# Binding a helical face of an alphaproteobacterial response regulator domain

An exposed methionine sits at the centre of this site, on a helix that also carries small hydrophobic and charged side chains. The target is a response regulatory domain-containing protein from Alphaproteobacteria, and the binder is a 69-residue minibinder. Every complex described here is a computed model, and every outcome is a prediction drawn from such models, not a measurement.

Target sequence: MDRLLSSSPPYALVVEGHVLVRMDAVAILEDAGFRVLDVVTGDEAMHLLDQHGREFALLFIAVGLSGQHDGFALARKAASEHPHIGILVASGHHTPAPGDLPDTACFIEKPFSAGVVHDHLRRILPDDRKPEALKSGSSPLRGL

Starting binder: MSKERKKLLAYLKIKYKYFKKYMKKLKRDYDFAKENSSDPKVPERHLRDYFIVEKYARIVKFLIFFLEQ

Structure prediction before any mutation:
Amino acid sequence: MDRLLSSSPPYALVVEGHVLVRMDAVAILEDAGFRVLDVVTGDEAMHLLDQHGREFALLFIAVGLSGQHDGFALARKAASEHPHIGILVASGHHTPAPGDLPDTACFIEKPFSAGVVHDHLRRILPDDRKPEALKSGSSPLRGL
Amino acid sequence: MSKERKKLLAYLKIKYKYFKKYMKKLKRDYDFAKENSSDPKVPERHLRDYFIVEKYARIVKFLIFFLEQ
């Protein structure tokens, strides 16, 4: 059964304060096949997770220069309360120390490419929570 | 045109399309927040973001034009 006749695409939540970085993350995830909701603050993200946490397959925390600590705290809380959500944290300035990230979360550096993001997503998400294009046996995504 | 210049041009054209798409989203977010949010900072944030993206979109459009010379 093709994608048009199957279940809805999985949802991703993007949390990033800087609009250009947020736009890039949204574009990368939409190209992978996610339906994407994006917010600016950790409080907004937690509100959506409290309301709709079961529907999210992925939490993408692309923290700019505003503070890696808030992104790490959000990742730890989400992993504790919603263990089904894959977590990807992106930062340009600070590499996480041991204990900063939950064991199941993945860290990438900014700037990030579509290829790097998609490769991490193939590894951290089970096939039933991936969009079709990232599942095992699918052709690699075309992109820049 | 060199191979590297062609790759850059293709990349910029894709970025330009995403800038335009995201500007439409930001405009919808602004319109919604203007009518539904009691906090004036929320629609102001969306408007600020819109003009940031617009500025970069214009720069990218000029770069595309320049590279196509």

The methionine is the target's M23, flanked by V19, L20, R22, D24, V26, A27, E30 and D31. The site extends to the target's D38 on a strand, V40 in a loop, E44 on another helix and L144 at the end of the chain. The binder faces it with two helices: positions 11 to 25 lie in the first, and positions 45 to 60 in the second. All replacements are in the binder, and each design is built on, and compared with, the best design so far.

## Y to R at position 11

Replacing Y with R at position 11 leaves the prediction about level. The tyrosine rests against the target's L144, whereas the arginine finds no lasting partner. This contact appears dispensable, but removing it gains nothing, so the starting design stays.

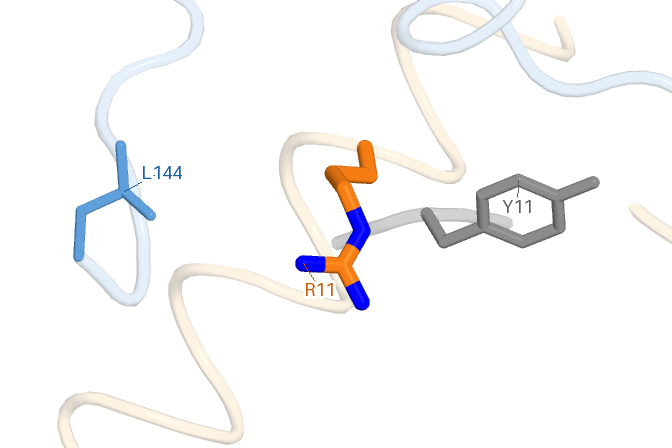
Y to R at position 11 near the target's L144, with the old side chain gray, the new one orange and target residues blue. Each close-up shows one of several predicted models, with close polar atoms joined by dashes; the text follows the consensus of the predictions, so the two can differ.

## K to M at position 25

With K to M at position 25, the modelled interaction gets much weaker. The lysine forms a salt bridge with the target's D38, which the methionine only grazes. Methionine is similarly long but uncharged, so the lost charge pairing is the likely cause. K25 is retained.

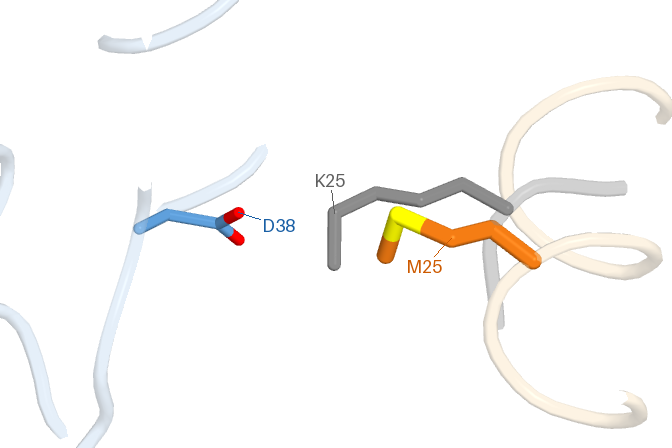
K to M at position 25, beside the target's D38.

## Y to W at position 22 and K to E at position 25

Combining Y to W at position 22 with K to E at position 25 gives essentially no predicted change. The binder's Y22 touches the target's V19 and M23 and hydrogen-bonds to its R22 and D38. Tryptophan gives up those bonds but spreads over the target's V19, R22, M23 and V26, while E25 loses the bridge to D38.

Elsewhere, the binder's Y18 gains hydrogen bonds to the backbone of M23 and A27, and its V53 reaches M23. Gains and losses may cancel, and neither replacement is kept.

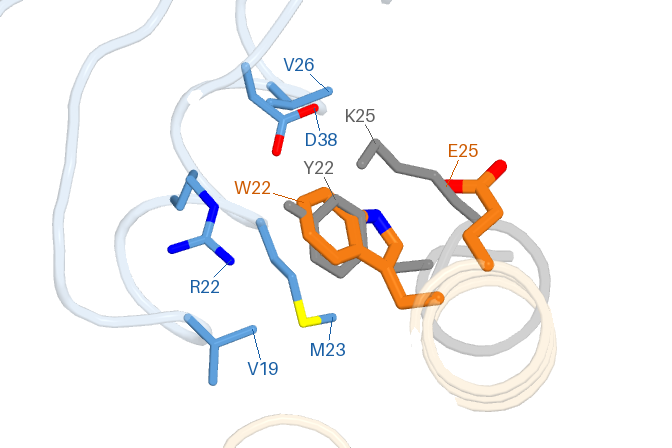
Y to W at position 22 and K to E at position 25, with the target's V19, R22, M23, V26 and D38.

## Y to M at position 11 and R to Y at position 45

The design with Y to M at position 11 and R to Y at position 45 comes out behind in the prediction. M11 lets go of the target's L144. Y45 keeps the arginine's contact with the target's V40 and adds T41, but cannot form its salt bridge with E44. The binder's I52 also slips off the target's L20. Since losing Y11 was tolerated earlier, position 45 is the likelier culprit, though it is not isolated. Both replacements are dropped.

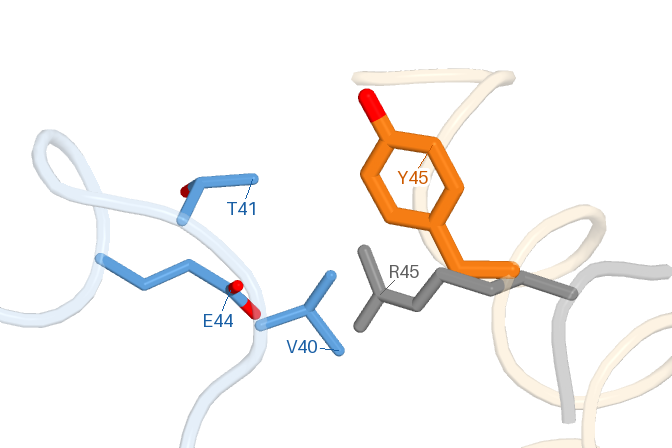
R to Y at position 45, with the target's V40, T41 and E44.

## K to E at position 25

On its own, K to E at position 25 is predicted to bind worse. The bridge to the target's D38 disappears, and the glutamate makes no stable contact. The same replacement broke even alongside W22, which suggests that the tryptophan compensated for it. The lysine stays.

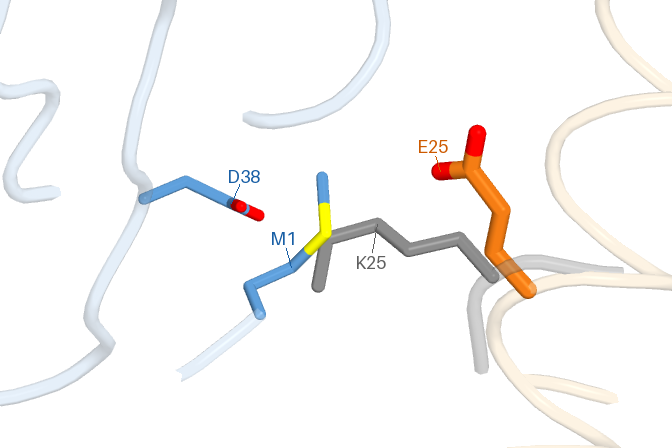
K to E at position 25, with the target's M1 and D38.

## R to E at position 5 and I to T at position 14

The calculation is roughly indifferent to R to E at position 5 together with I to T at position 14. Position 5, in the first helix, has no persistent target contact with either residue. The smaller, more polar T14 loses the isoleucine's hold on the target's L144, again suggesting that a single contact there matters little. Neither is adopted.

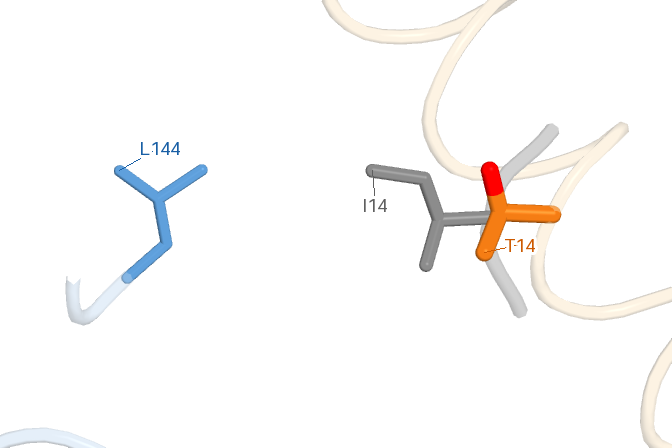
I to T at position 14, near the target's L144.

## I to Y at position 52

I to Y at position 52 is favored by the calculation. Both side chains lie against the target's V19 and L20, so the partners alone do not explain the gain, although a broad ring may cover this hydrophobic patch more fully. The binder's Y18 also picks up the target's L144. This becomes the best design so far, and Y52 is carried forward.

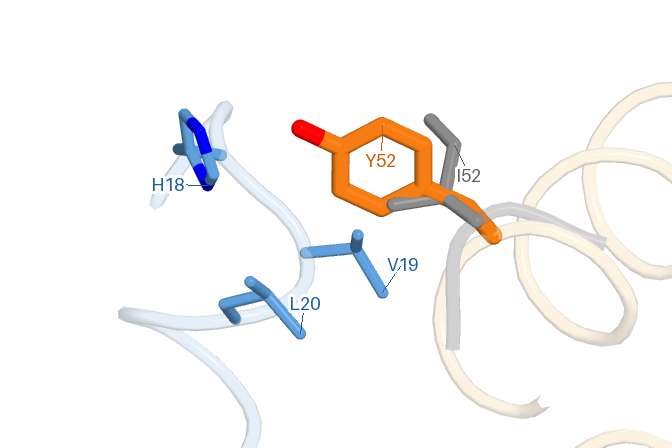
I to Y at position 52, with the target's H18, V19 and L20.

## D to S at position 49 and Y to L at position 56

With D to S at position 49 and Y to L at position 56, the binder falls far behind in the prediction. The aspartate touches the target's V19 and forms a salt bridge with its R22; serine offers only a hydrogen bond to that arginine. L56 still meets the target's L20, as the tyrosine did. The binder's V53 leaves the target's V19, while its K25 gains V26. The lost charge pair is a plausible but unisolated cause, and both replacements are discarded.

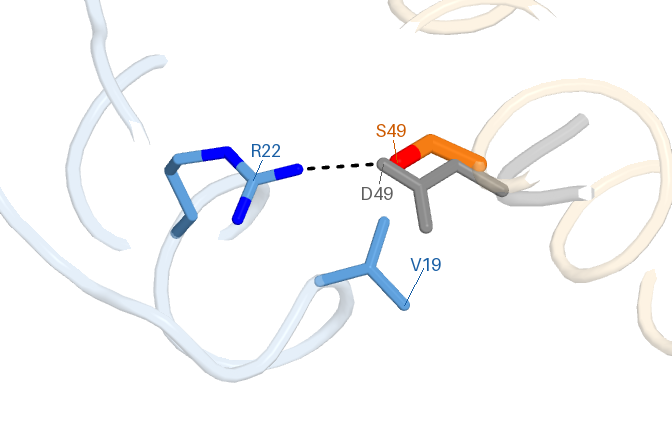
D to S at position 49, with the target's V19 and R22.

## F to Y at position 19 and R to L at position 45

Pairing F to Y at position 19 with R to L at position 45 makes the modelled interaction much weaker. The binder's Y19 keeps the phenylalanine's contact with the target's M23 and adds L20. L45, however, hardly reaches the target's V40 and loses the bridge to E44. This echoes the earlier loss of R45, although a hydroxyl beside hydrophobic residues could also carry a cost. Neither is kept.

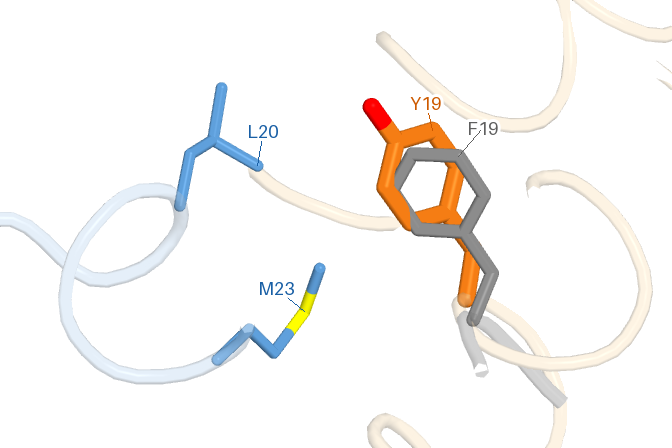
F to Y at position 19, with the target's L20 and M23.

## Y to R at position 18 and K to R at position 21

The design with Y to R at position 18 and K to R at position 21 comes out ahead in the prediction. In the best design so far, the binder's Y18 touches the target's A27, D31 and L144 and hydrogen-bonds to D31. R18 instead lies along M23, A27 and L144 and forms a salt bridge with D24. R21 keeps the lysine's bridge to the target's E30, adds one to D31 and rests on A27. The binder's V53 loses the target's V19.

Arginine seems suited to this acidic stretch, since its stem can cover nonpolar surface while its tip pairs with carboxylates. The credit cannot be divided, and both replacements are carried forward.

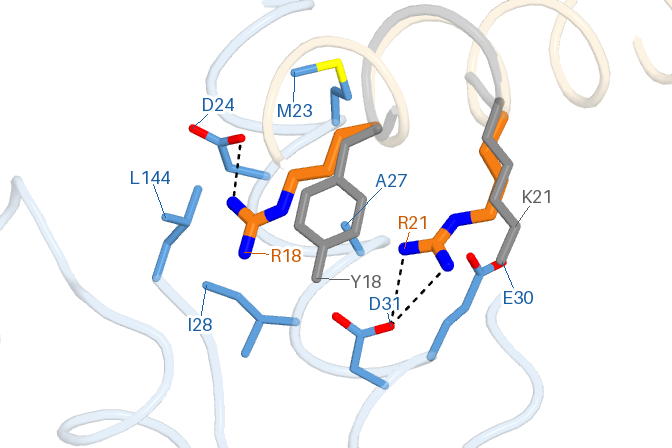
Y to R at position 18 and K to R at position 21, with the target's M23, D24, A27, I28, E30, D31 and L144.

## K to Q at position 15 and Y to Q at position 56

K to Q at position 15 with Y to Q at position 56 is strongly disfavored by the calculation. The lysine bridges to the target's D24 and touches L144, and the neutral glutamine does neither. Q56 remains against the target's L20. The binder's Y11 and I14 also lose L144 and its R18 loses M23, although its V53 regains the target's V19. K15 may therefore help seat the first helix. Both replacements are dropped.

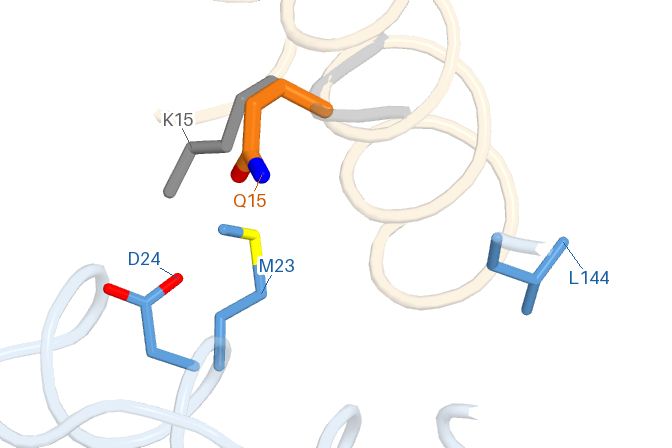
K to Q at position 15, with the target's M23, D24 and L144.

## Y to H at position 22 and D to Y at position 49

A design carrying Y to H at position 22 and D to Y at position 49 is predicted to bind far worse. The shorter histidine keeps the target's M23 but loses V26 and the hydrogen bonds to the target's R22 and D38. Y49 touches the target's V19 and V40 but gives up the salt bridge to its R22. The binder's K15 and R18 also leave L144, and its R45 leaves V40. Either replacement could be responsible, since each removes a partner of the same target arginine, and neither is retained.

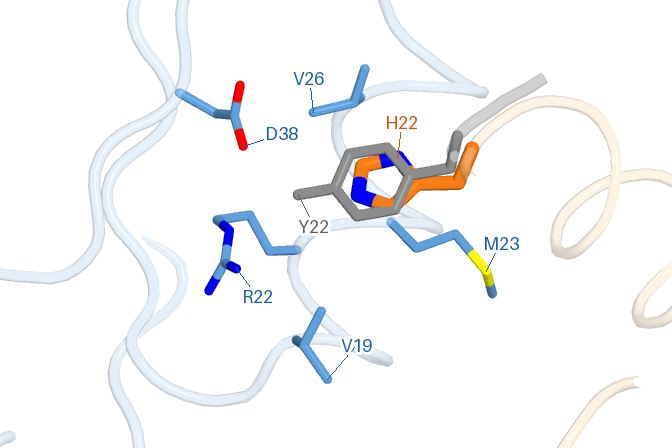
Y to H at position 22, with the target's V19, R22, M23, V26 and D38.

## F to M at position 19 and V to A at position 60

With F to M at position 19 and V to A at position 60, the modelled interaction gets stronger. The flexible methionine meets the target's M23 just as the phenylalanine did, and neither residue at position 60 holds a target contact. The contacts do not explain the gain. Both replacements enter the best design so far.

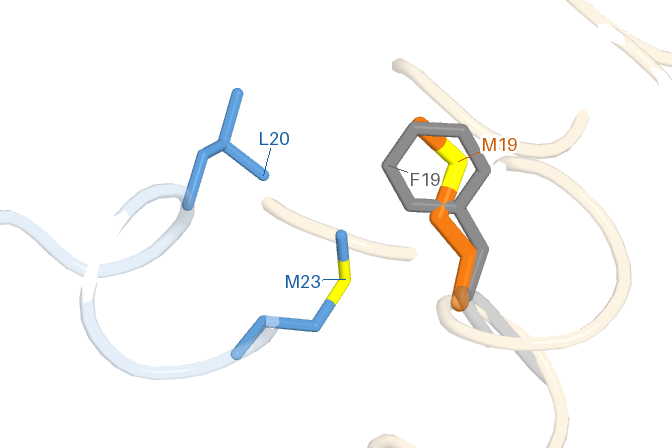
F to M at position 19, with the target's L20 and M23.

## M to F at position 19 and Y to Q at position 56

M to F at position 19 plus Y to Q at position 56 is predicted to bind about as well. The binder's position 19 still touches the target's M23, and its position 56 still touches L20. Since Q56 is tolerated here, the earlier large setback with Q15 and Q56 probably stems mostly from losing K15. The best design so far stands.

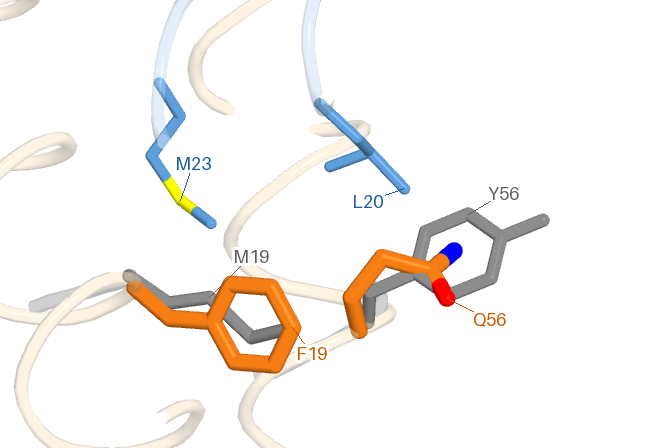
M to F at position 19 and Y to Q at position 56, with the target's L20 and M23.

## M to I at position 19 and D to I at position 49

The calculation disfavors M to I at position 19 combined with D to I at position 49. The binder's I19 maintains contact with the target's M23, but I49 only brushes the target's V19 and R22, and the salt bridge is gone. The binder's Y11, I14 and K15 all lose L144. The result fits the other designs lacking D49, though I19 may contribute. Both replacements are discarded.

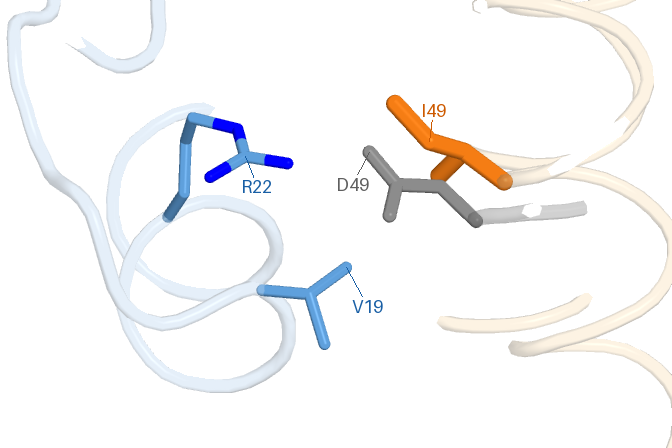
D to I at position 49, with the target's V19 and R22.

## M to F at position 19 and A to S at position 57

M to F at position 19 with A to S at position 57 comes out about even in the prediction. Phenylalanine takes over the contact with the target's M23, and position 57 has no lasting target partner before or after. Restoring F19 again costs little, hinting that A60 contributed to the earlier gain, although it is never tested alone. Neither replacement is adopted.

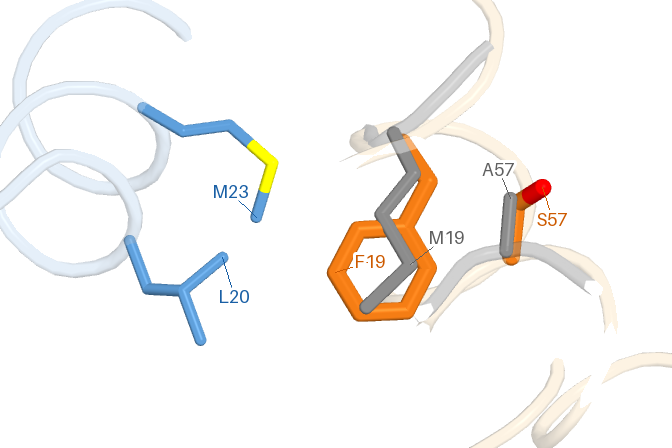
M to F at position 19 and A to S at position 57, with the target's L20 and M23.

## The final design

The best design overall carries Y to R at position 18, F to M at position 19, K to R at position 21, I to Y at position 52 and V to A at position 60. It is predicted to bind far better than the starting design, and its interface is modelled with confidence.

Final binder: MSKERKKLLAYLKIKYKRMKRYMKKLKRDYDFAKENSSDPKVPERHLRDYFYVEKYARIAKFLIFFLEQ

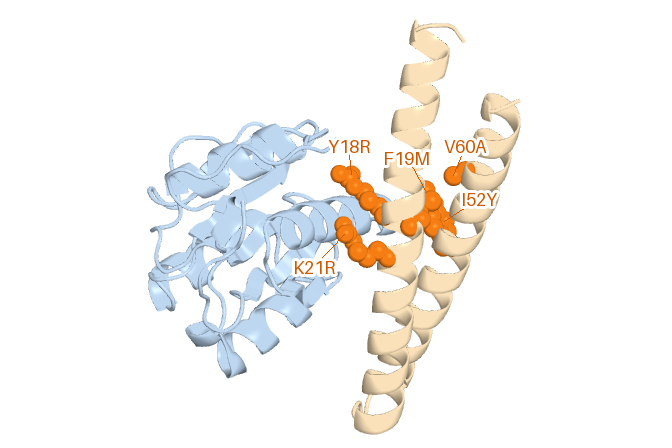
The whole final complex, with the target pale blue, the binder pale orange and the side chains that differ from the start as orange spheres.

## What this target wants from a binder

The predictions favor a hydrophobic centre surrounded by matched charges. On the binder's first helix, they favor K15 and R18 facing the target's D24, R21 facing E30 and D31, and K25 facing D38. On the second, they favor R45 against the target's E44 and V40, and D49 against its R22. Among these, only K25 is tested alone.

In the centre, the calculation prefers tyrosine to isoleucine at position 52, over the target's V19 and L20, and accepts methionine or phenylalanine at position 19, against M23. Position 22 appears to need a large aromatic residue, either tyrosine with its hydrogen bonds or possibly tryptophan. Positions 11, 14 and 56 look more permissive, and alanine at position 60 may help indirectly.

The main thing to avoid is trading a salt bridge for a neutral or like-charged side chain. Every design that removes K15, R45 or D49 falls behind in the prediction, and losing K25 breaks even only alongside W22.